# Shaping a nanobody interface against a putative transcriptional regulator

The target was a putative transcriptional regulator from Pseudomonadota: MTTLADVADLLRSVRREAGLSQEALAQRAGVSRTTVARMETLAKGDMSVSVLLRLLETAGYDLKPVKQGYVRTVEDILAEQRRGDGP

The starting binder was a nanobody (VHH) of 122 residues: QVQLVESGGGLVQPGGSLRLSCAASGRLADLLLIFVLAWFRQAPGQGLEAVATIDPFGIYTLYADSVKGRFTISRDNSKNTLYLQMNSLRAEDTAVYYCAAIHGYRPGVMYWGQGTLVTVSS

The site included a helical stretch of the target from Asp6 to Ala18, the loop residues Tyr61 and Val71 to Thr73, and a second helical stretch leading into the C-terminal tail. All structures and binding effects described here were predicted by computation, and none was measured. Residues are numbered sequentially along each chain, not by an antibody scheme. Each trial made one mutation in the baseline, the best nanobody up to that point.

## Across the three binding loops

Trial 1 made Gly104Val in CDR3. The starting complex could not be modelled reliably, so the glycine had no assignable partners. The mutation was computed to be unfavorable. The variant's placement was also uncertain, leaving the cause unknown.

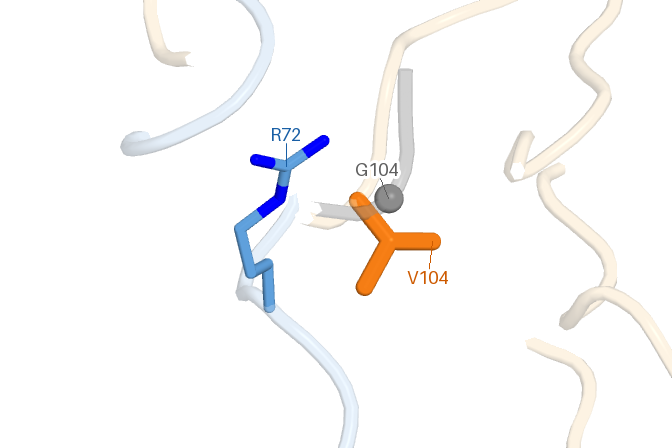
Gly104Val near target Arg72, with the old side chain gray, the new one orange and the target's residues blue. Each close-up shows one of several predicted models, with close polar atoms joined by dashes; the text goes by what most predictions agree on, which may be fewer bonds.

Trial 2 put a negative charge into CDR3 with Gly108Asp, at another glycine whose partners were unknown. Predicted binding was essentially unchanged, and the starting design remained the baseline.

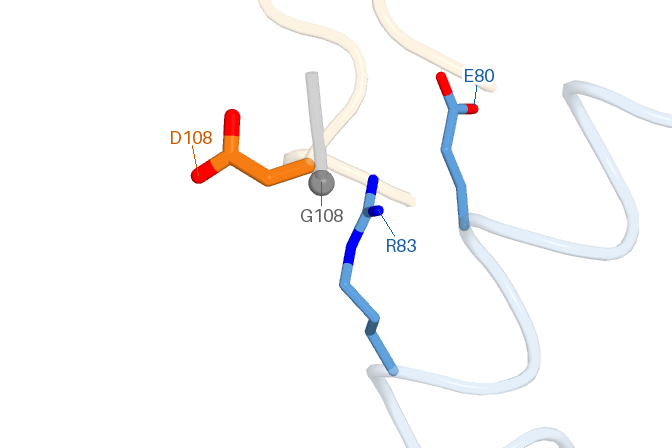
Gly108Asp with target Glu80 and Arg83.

Trial 3, Asp30Phe, exchanged a CDR1 carboxylate of uncertain surroundings for an aromatic ring. It was predicted to weaken binding. Without a dependable structure, lost charge and added bulk could not be told apart as causes.

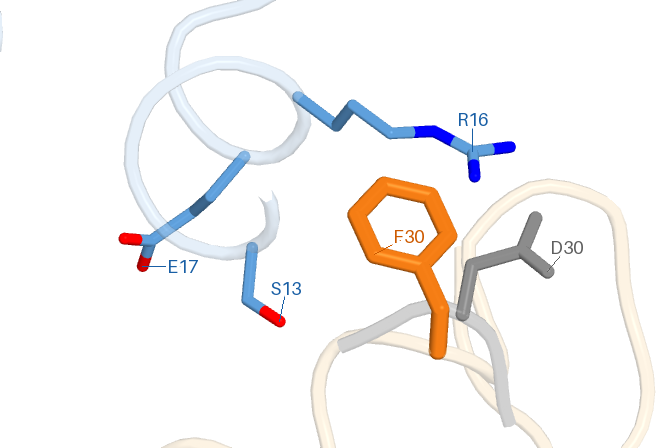
Asp30Phe with target Ser13, Arg16 and Glu17.

In trial 4, Met110Asp replaced a flexible, nonpolar CDR3 side chain, also without defined contacts, with a short acidic one. Predicted binding was reduced, and the model was too uncertain to show why.

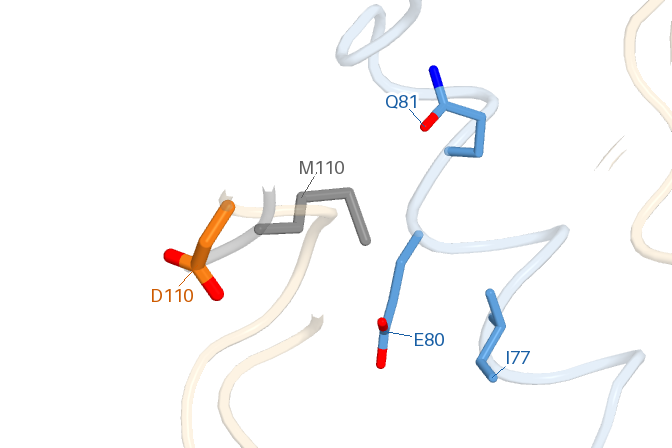
Met110Asp with target Ile77, Glu80 and Gln81.

Trial 5, Tyr60Ala, removed a CDR2 ring whose neighbors were unresolved. This was computed to be unfavorable. The side chain may have supplied useful surface, although no reliable contacts supported that inference.

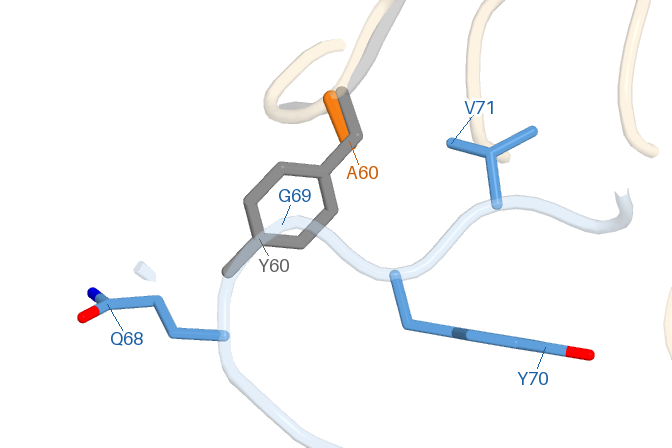
Tyr60Ala with target Gln68, Gly69, Tyr70 and Val71.

Trial 6 made Ile59Arg in CDR2, where the isoleucine likewise had no assignable partners. The mutation was predicted to strengthen binding and entered the baseline. The complex now had a credible geometry, in which Arg59 formed a salt bridge with target Asp6 and a hydrogen bond to the backbone of target Met1. Its long, positively charged side chain probably anchored the loop through polar interactions that isoleucine could not make.

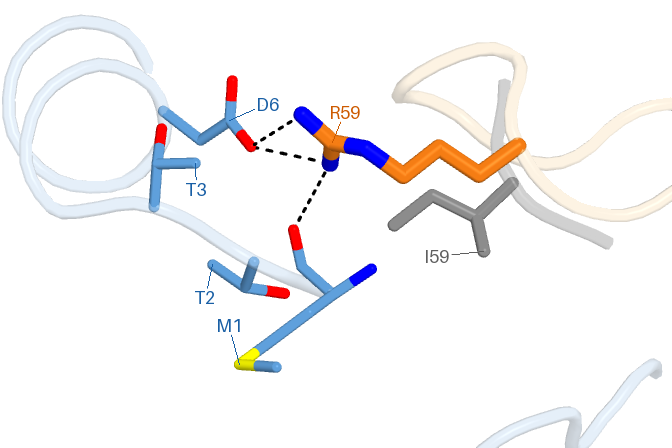
Ile59Arg with target Met1, Thr2, Thr3 and Asp6.

## The first helix and the segment around target Arg72

Trial 7 made Val36Thr in CDR1, where valine only grazed target Arg72. Predicted binding was about the same, and valine stayed. Threonine made equally marginal contact, suggesting that a similarly sized polar residue had little to gain or lose there.

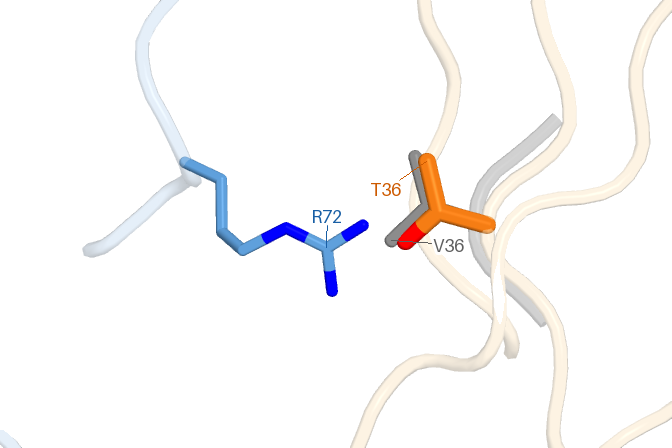
Val36Thr with target Arg72.

In trial 8, Leu31Tyr altered a CDR1 residue that lay against target Arg16 and Glu17. Predicted binding was improved, and Tyr31 was carried forward. The tyrosine rested on target Ser13 and Glu17, while binder Leu33 and Ile34 both gained contact with Ser13. The ring may have helped seat this whole stretch of CDR1 along the helix.

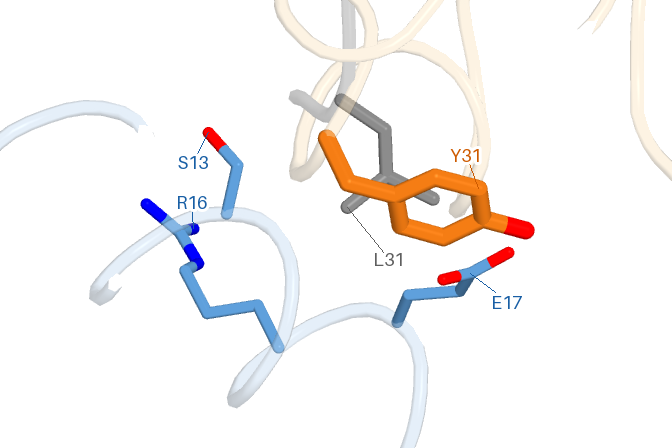
Leu31Tyr with target Ser13, Arg16 and Glu17.

Trial 9, Leu62Tyr, made the same exchange in CDR2, where leucine touched target Thr73. It was computed to be roughly neutral and was not retained. Tyrosine met target Val74 instead, and binder Leu48 and Met110 gained contacts with target Gln81 and Glu80, respectively. Additional contacts thus did not guarantee better predicted binding.

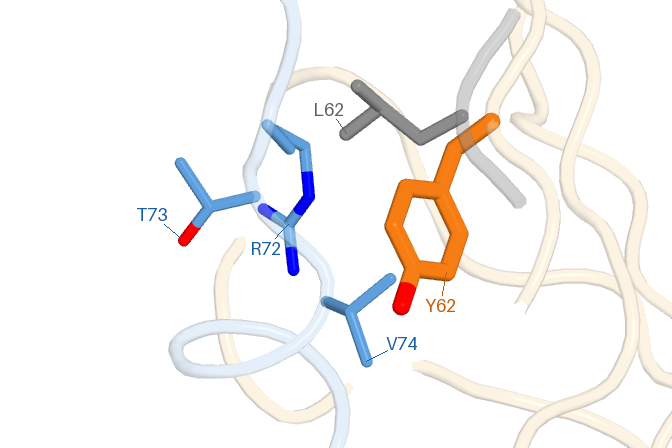
Leu62Tyr with target Arg72, Thr73 and Val74.

Trial 10 made Ile34Leu in CDR1, where isoleucine contacted target Leu10, Ser13 and Glu17. The mutation was computed to be favorable and joined the baseline. Leucine lay against target Ser13, Val14 and Glu17. Binder Leu33 shifted from Ser13 to target Leu10, which binder Phe57 now also reached. Moving the side chain's branch point outward probably let these hydrophobic residues fit the helix better as a group.

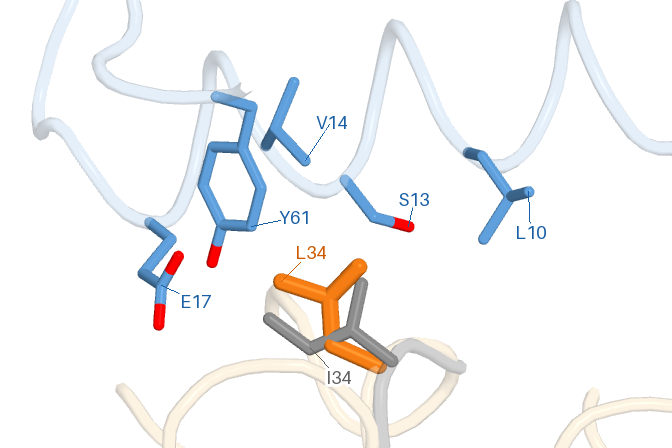
Ile34Leu with target Leu10, Ser13, Val14, Glu17 and Tyr61.

## Aromatic side chains along the first helix

Trial 11, Tyr31Ile, replaced the ring resting on target Ser13 and Glu17 with a branched aliphatic group. It was predicted to weaken binding. Isoleucine touched target Arg16 and Glu17, as leucine had. Binder Arg27 lost its hydrogen bond to the Arg16 backbone, and binder His103 lost its packing against target Tyr61, so the cost may have extended beyond the mutated position.

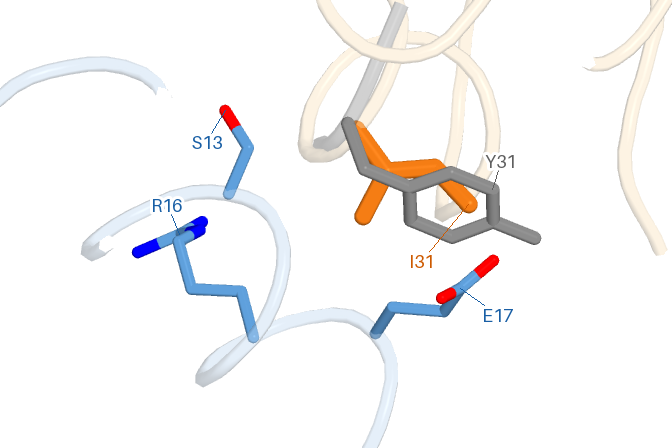
Tyr31Ile with target Ser13, Arg16 and Glu17.

Trial 12 placed a small polar residue at the same Ser13 and Glu17 contact with Tyr31Thr. Predicted binding was greatly reduced. Threonine also settled on target Arg16 and Glu17, and the bond from binder Arg27 to the Arg16 backbone again disappeared. The contacts did not explain the larger penalty, though threonine's smaller nonpolar surface may have contributed.

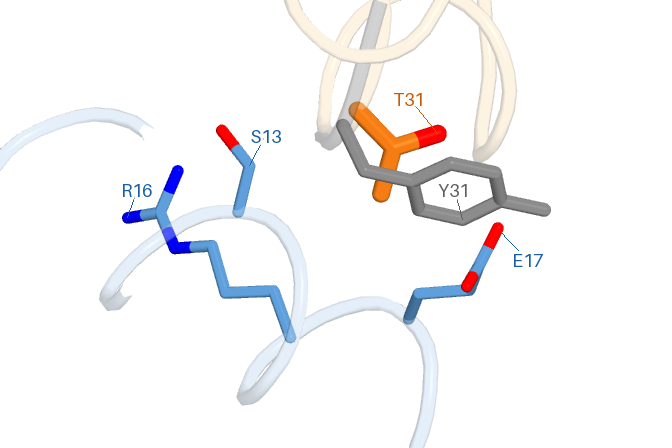
Tyr31Thr with target Ser13, Arg16 and Glu17.

In trial 13, Tyr105Phe removed the hydroxyl from a CDR3 ring nestled against target Leu10 and Tyr61. Predicted binding was effectively unchanged, and tyrosine was kept. Phenylalanine preserved both contacts, implying that the ring mattered more than its hydroxyl.

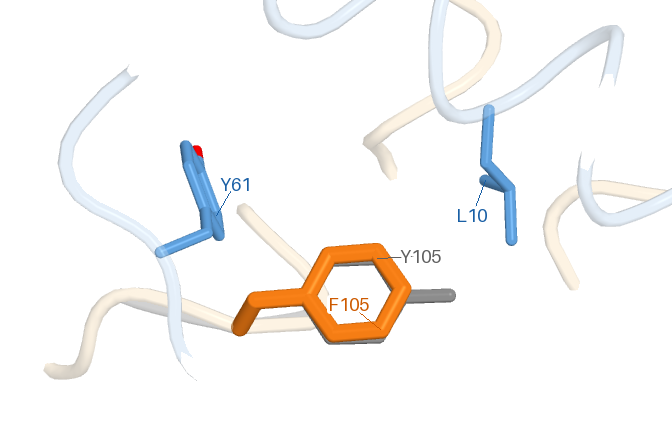
Tyr105Phe with target Leu10 and Tyr61.

Trial 14, Tyr31Trp, enlarged the ring facing target Ser13 and Glu17. The mutation was computed to be unfavorable. Tryptophan kept both partners and added target Arg16, while binder Tyr60 gained a hydrogen bond to the backbone of target Met1. However, binder Arg27 lost its bonds to the backbone of both Arg16 and Glu17. The bulkier indole may have disturbed the fit of the surrounding loop.

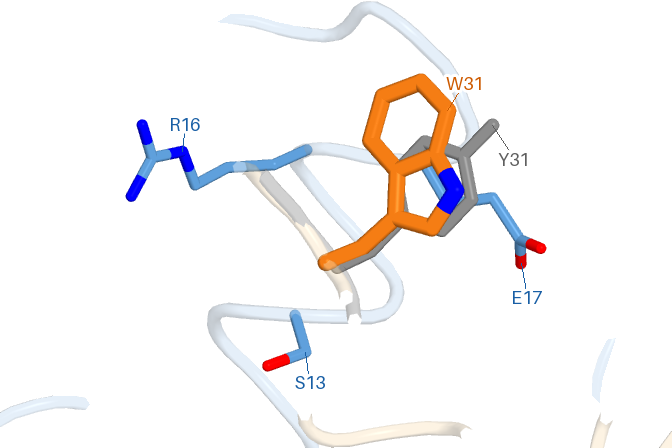
Tyr31Trp with target Ser13, Arg16 and Glu17.

Trial 15 made Phe57His in CDR2, where phenylalanine spanned target Asp6 and Leu10. Predicted binding was reduced. Histidine retained only Asp6, probably because its smaller, more polar ring was a poorer partner for leucine.

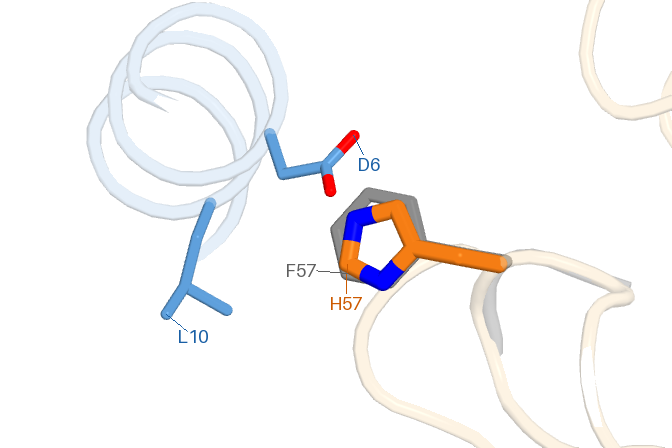
Phe57His with target Asp6 and Leu10.

In trial 16, Phe57Lys substituted a positive charge for that same ring over Asp6 and Leu10. This was predicted to weaken binding. Lysine lay against target Asp6 and formed a salt bridge with it, but both this position and binder Leu33 lost contact with target Leu10. With binder Arg59 already paired to Asp6, another charge apparently could not repay the lost hydrophobic packing.

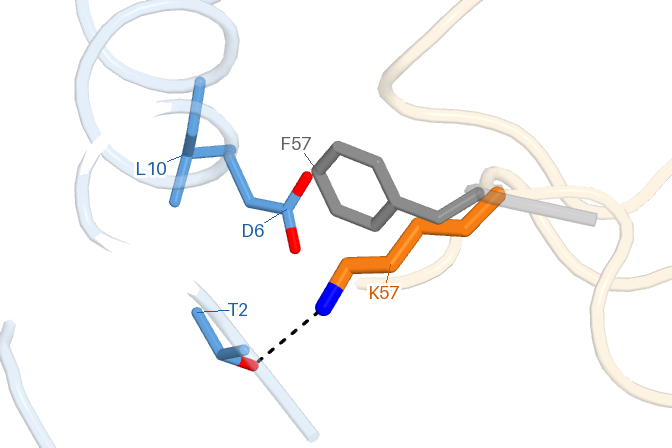
Phe57Lys with target Thr2, Asp6 and Leu10.

## Contacts with target Ile77 and Val71

Trial 17, Ile102Phe, enlarged a CDR3 residue that touched target Ile77. The effect was computed to be about neutral, and isoleucine remained. Phenylalanine still met Ile77, but binder Thr53 no longer did, while binder Leu33 gained contact with target Ser13. Either hydrophobic side chain appeared adequate.

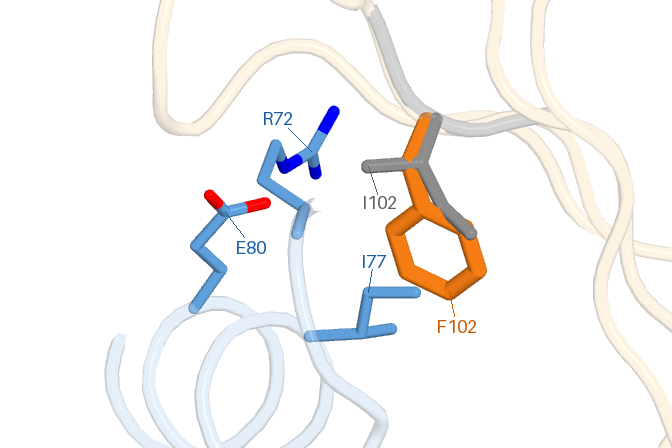
Ile102Phe with target Arg72, Ile77 and Glu80.

Trial 18 made Tyr60Thr in CDR2, where tyrosine leaned on target Val71. Predicted binding was essentially unchanged, so the baseline stood. Threonine maintained the contact, suggesting that a ring was unnecessary. Alanine may have been too small in trial 5, although it was tested on a different baseline.

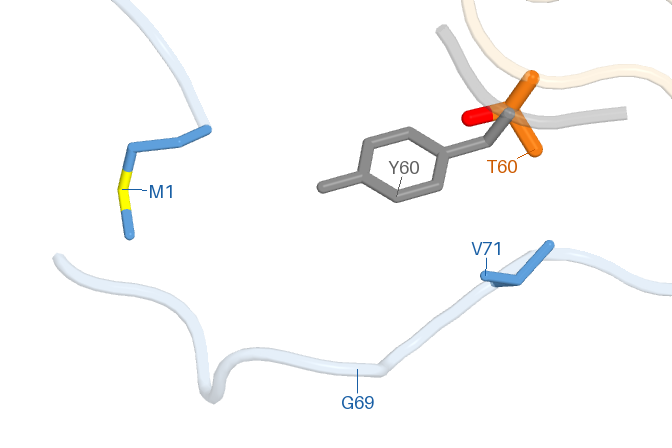
Tyr60Thr with target Met1, Gly69 and Val71.

## The assembled interface

The best design combined Ile59Arg, Leu31Tyr and Ile34Leu. Its predicted binding was greatly improved over the start, and its interface was modelled with confidence.

Its sequence was: QVQLVESGGGLVQPGGSLRLSCAASGRLADYLLLFVLAWFRQAPGQGLEAVATIDPFGRYTLYADSVKGRFTISRDNSKNTLYLQMNSLRAEDTAVYYCAAIHGYRPGVMYWGQGTLVTVSS

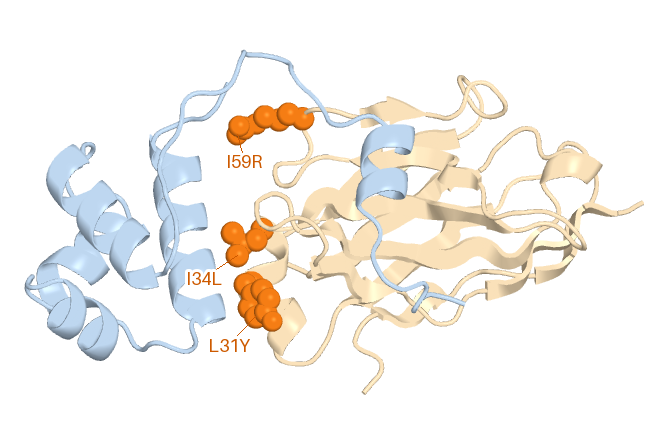
The whole final complex, with the target pale blue, the binder pale orange and side chains that differ from the start as orange spheres.

On the target's first helix, the predictions favored a hydrophobic center flanked by complementary charges. Binder Leu33, Phe57 and Tyr105 gathered around target Leu10, and binder Leu34 reached target Val14. Binder Arg59, Asp30 and Arg106 formed salt bridges with target Asp6, Arg16 and Glu17, respectively. Binder Arg27 hydrogen-bonded to the helix backbone, and binder His103 to target Glu17 and Tyr61. At binder position 31, tyrosine was preferred over leucine, isoleucine, threonine and tryptophan, apparently for its particular size and shape.

Toward the target's C terminus, the modelled interface relied mainly on packing: binder Ile102 on target Ile77, Met110 on target Gln81, and framework Phe40, Tyr98 and Trp112 on target Leu78 and the tail. The backbone of binder Gly104 hydrogen-bonded to target Arg72. In hindsight, the roles of Asp30, Gly104 and Met110 may explain the predicted cost of replacing them.

Overall, the predictions favored a binder with arginine at 59, tyrosine at 31, leucine at 34 and a nonpolar ring at 57, while tolerating the alternatives tried at 36, 62, 102, 105 and 108. They disfavored polar replacements at 57, valine at 104, alanine at 60, phenylalanine in place of the acid at 30, and a new acid at 110.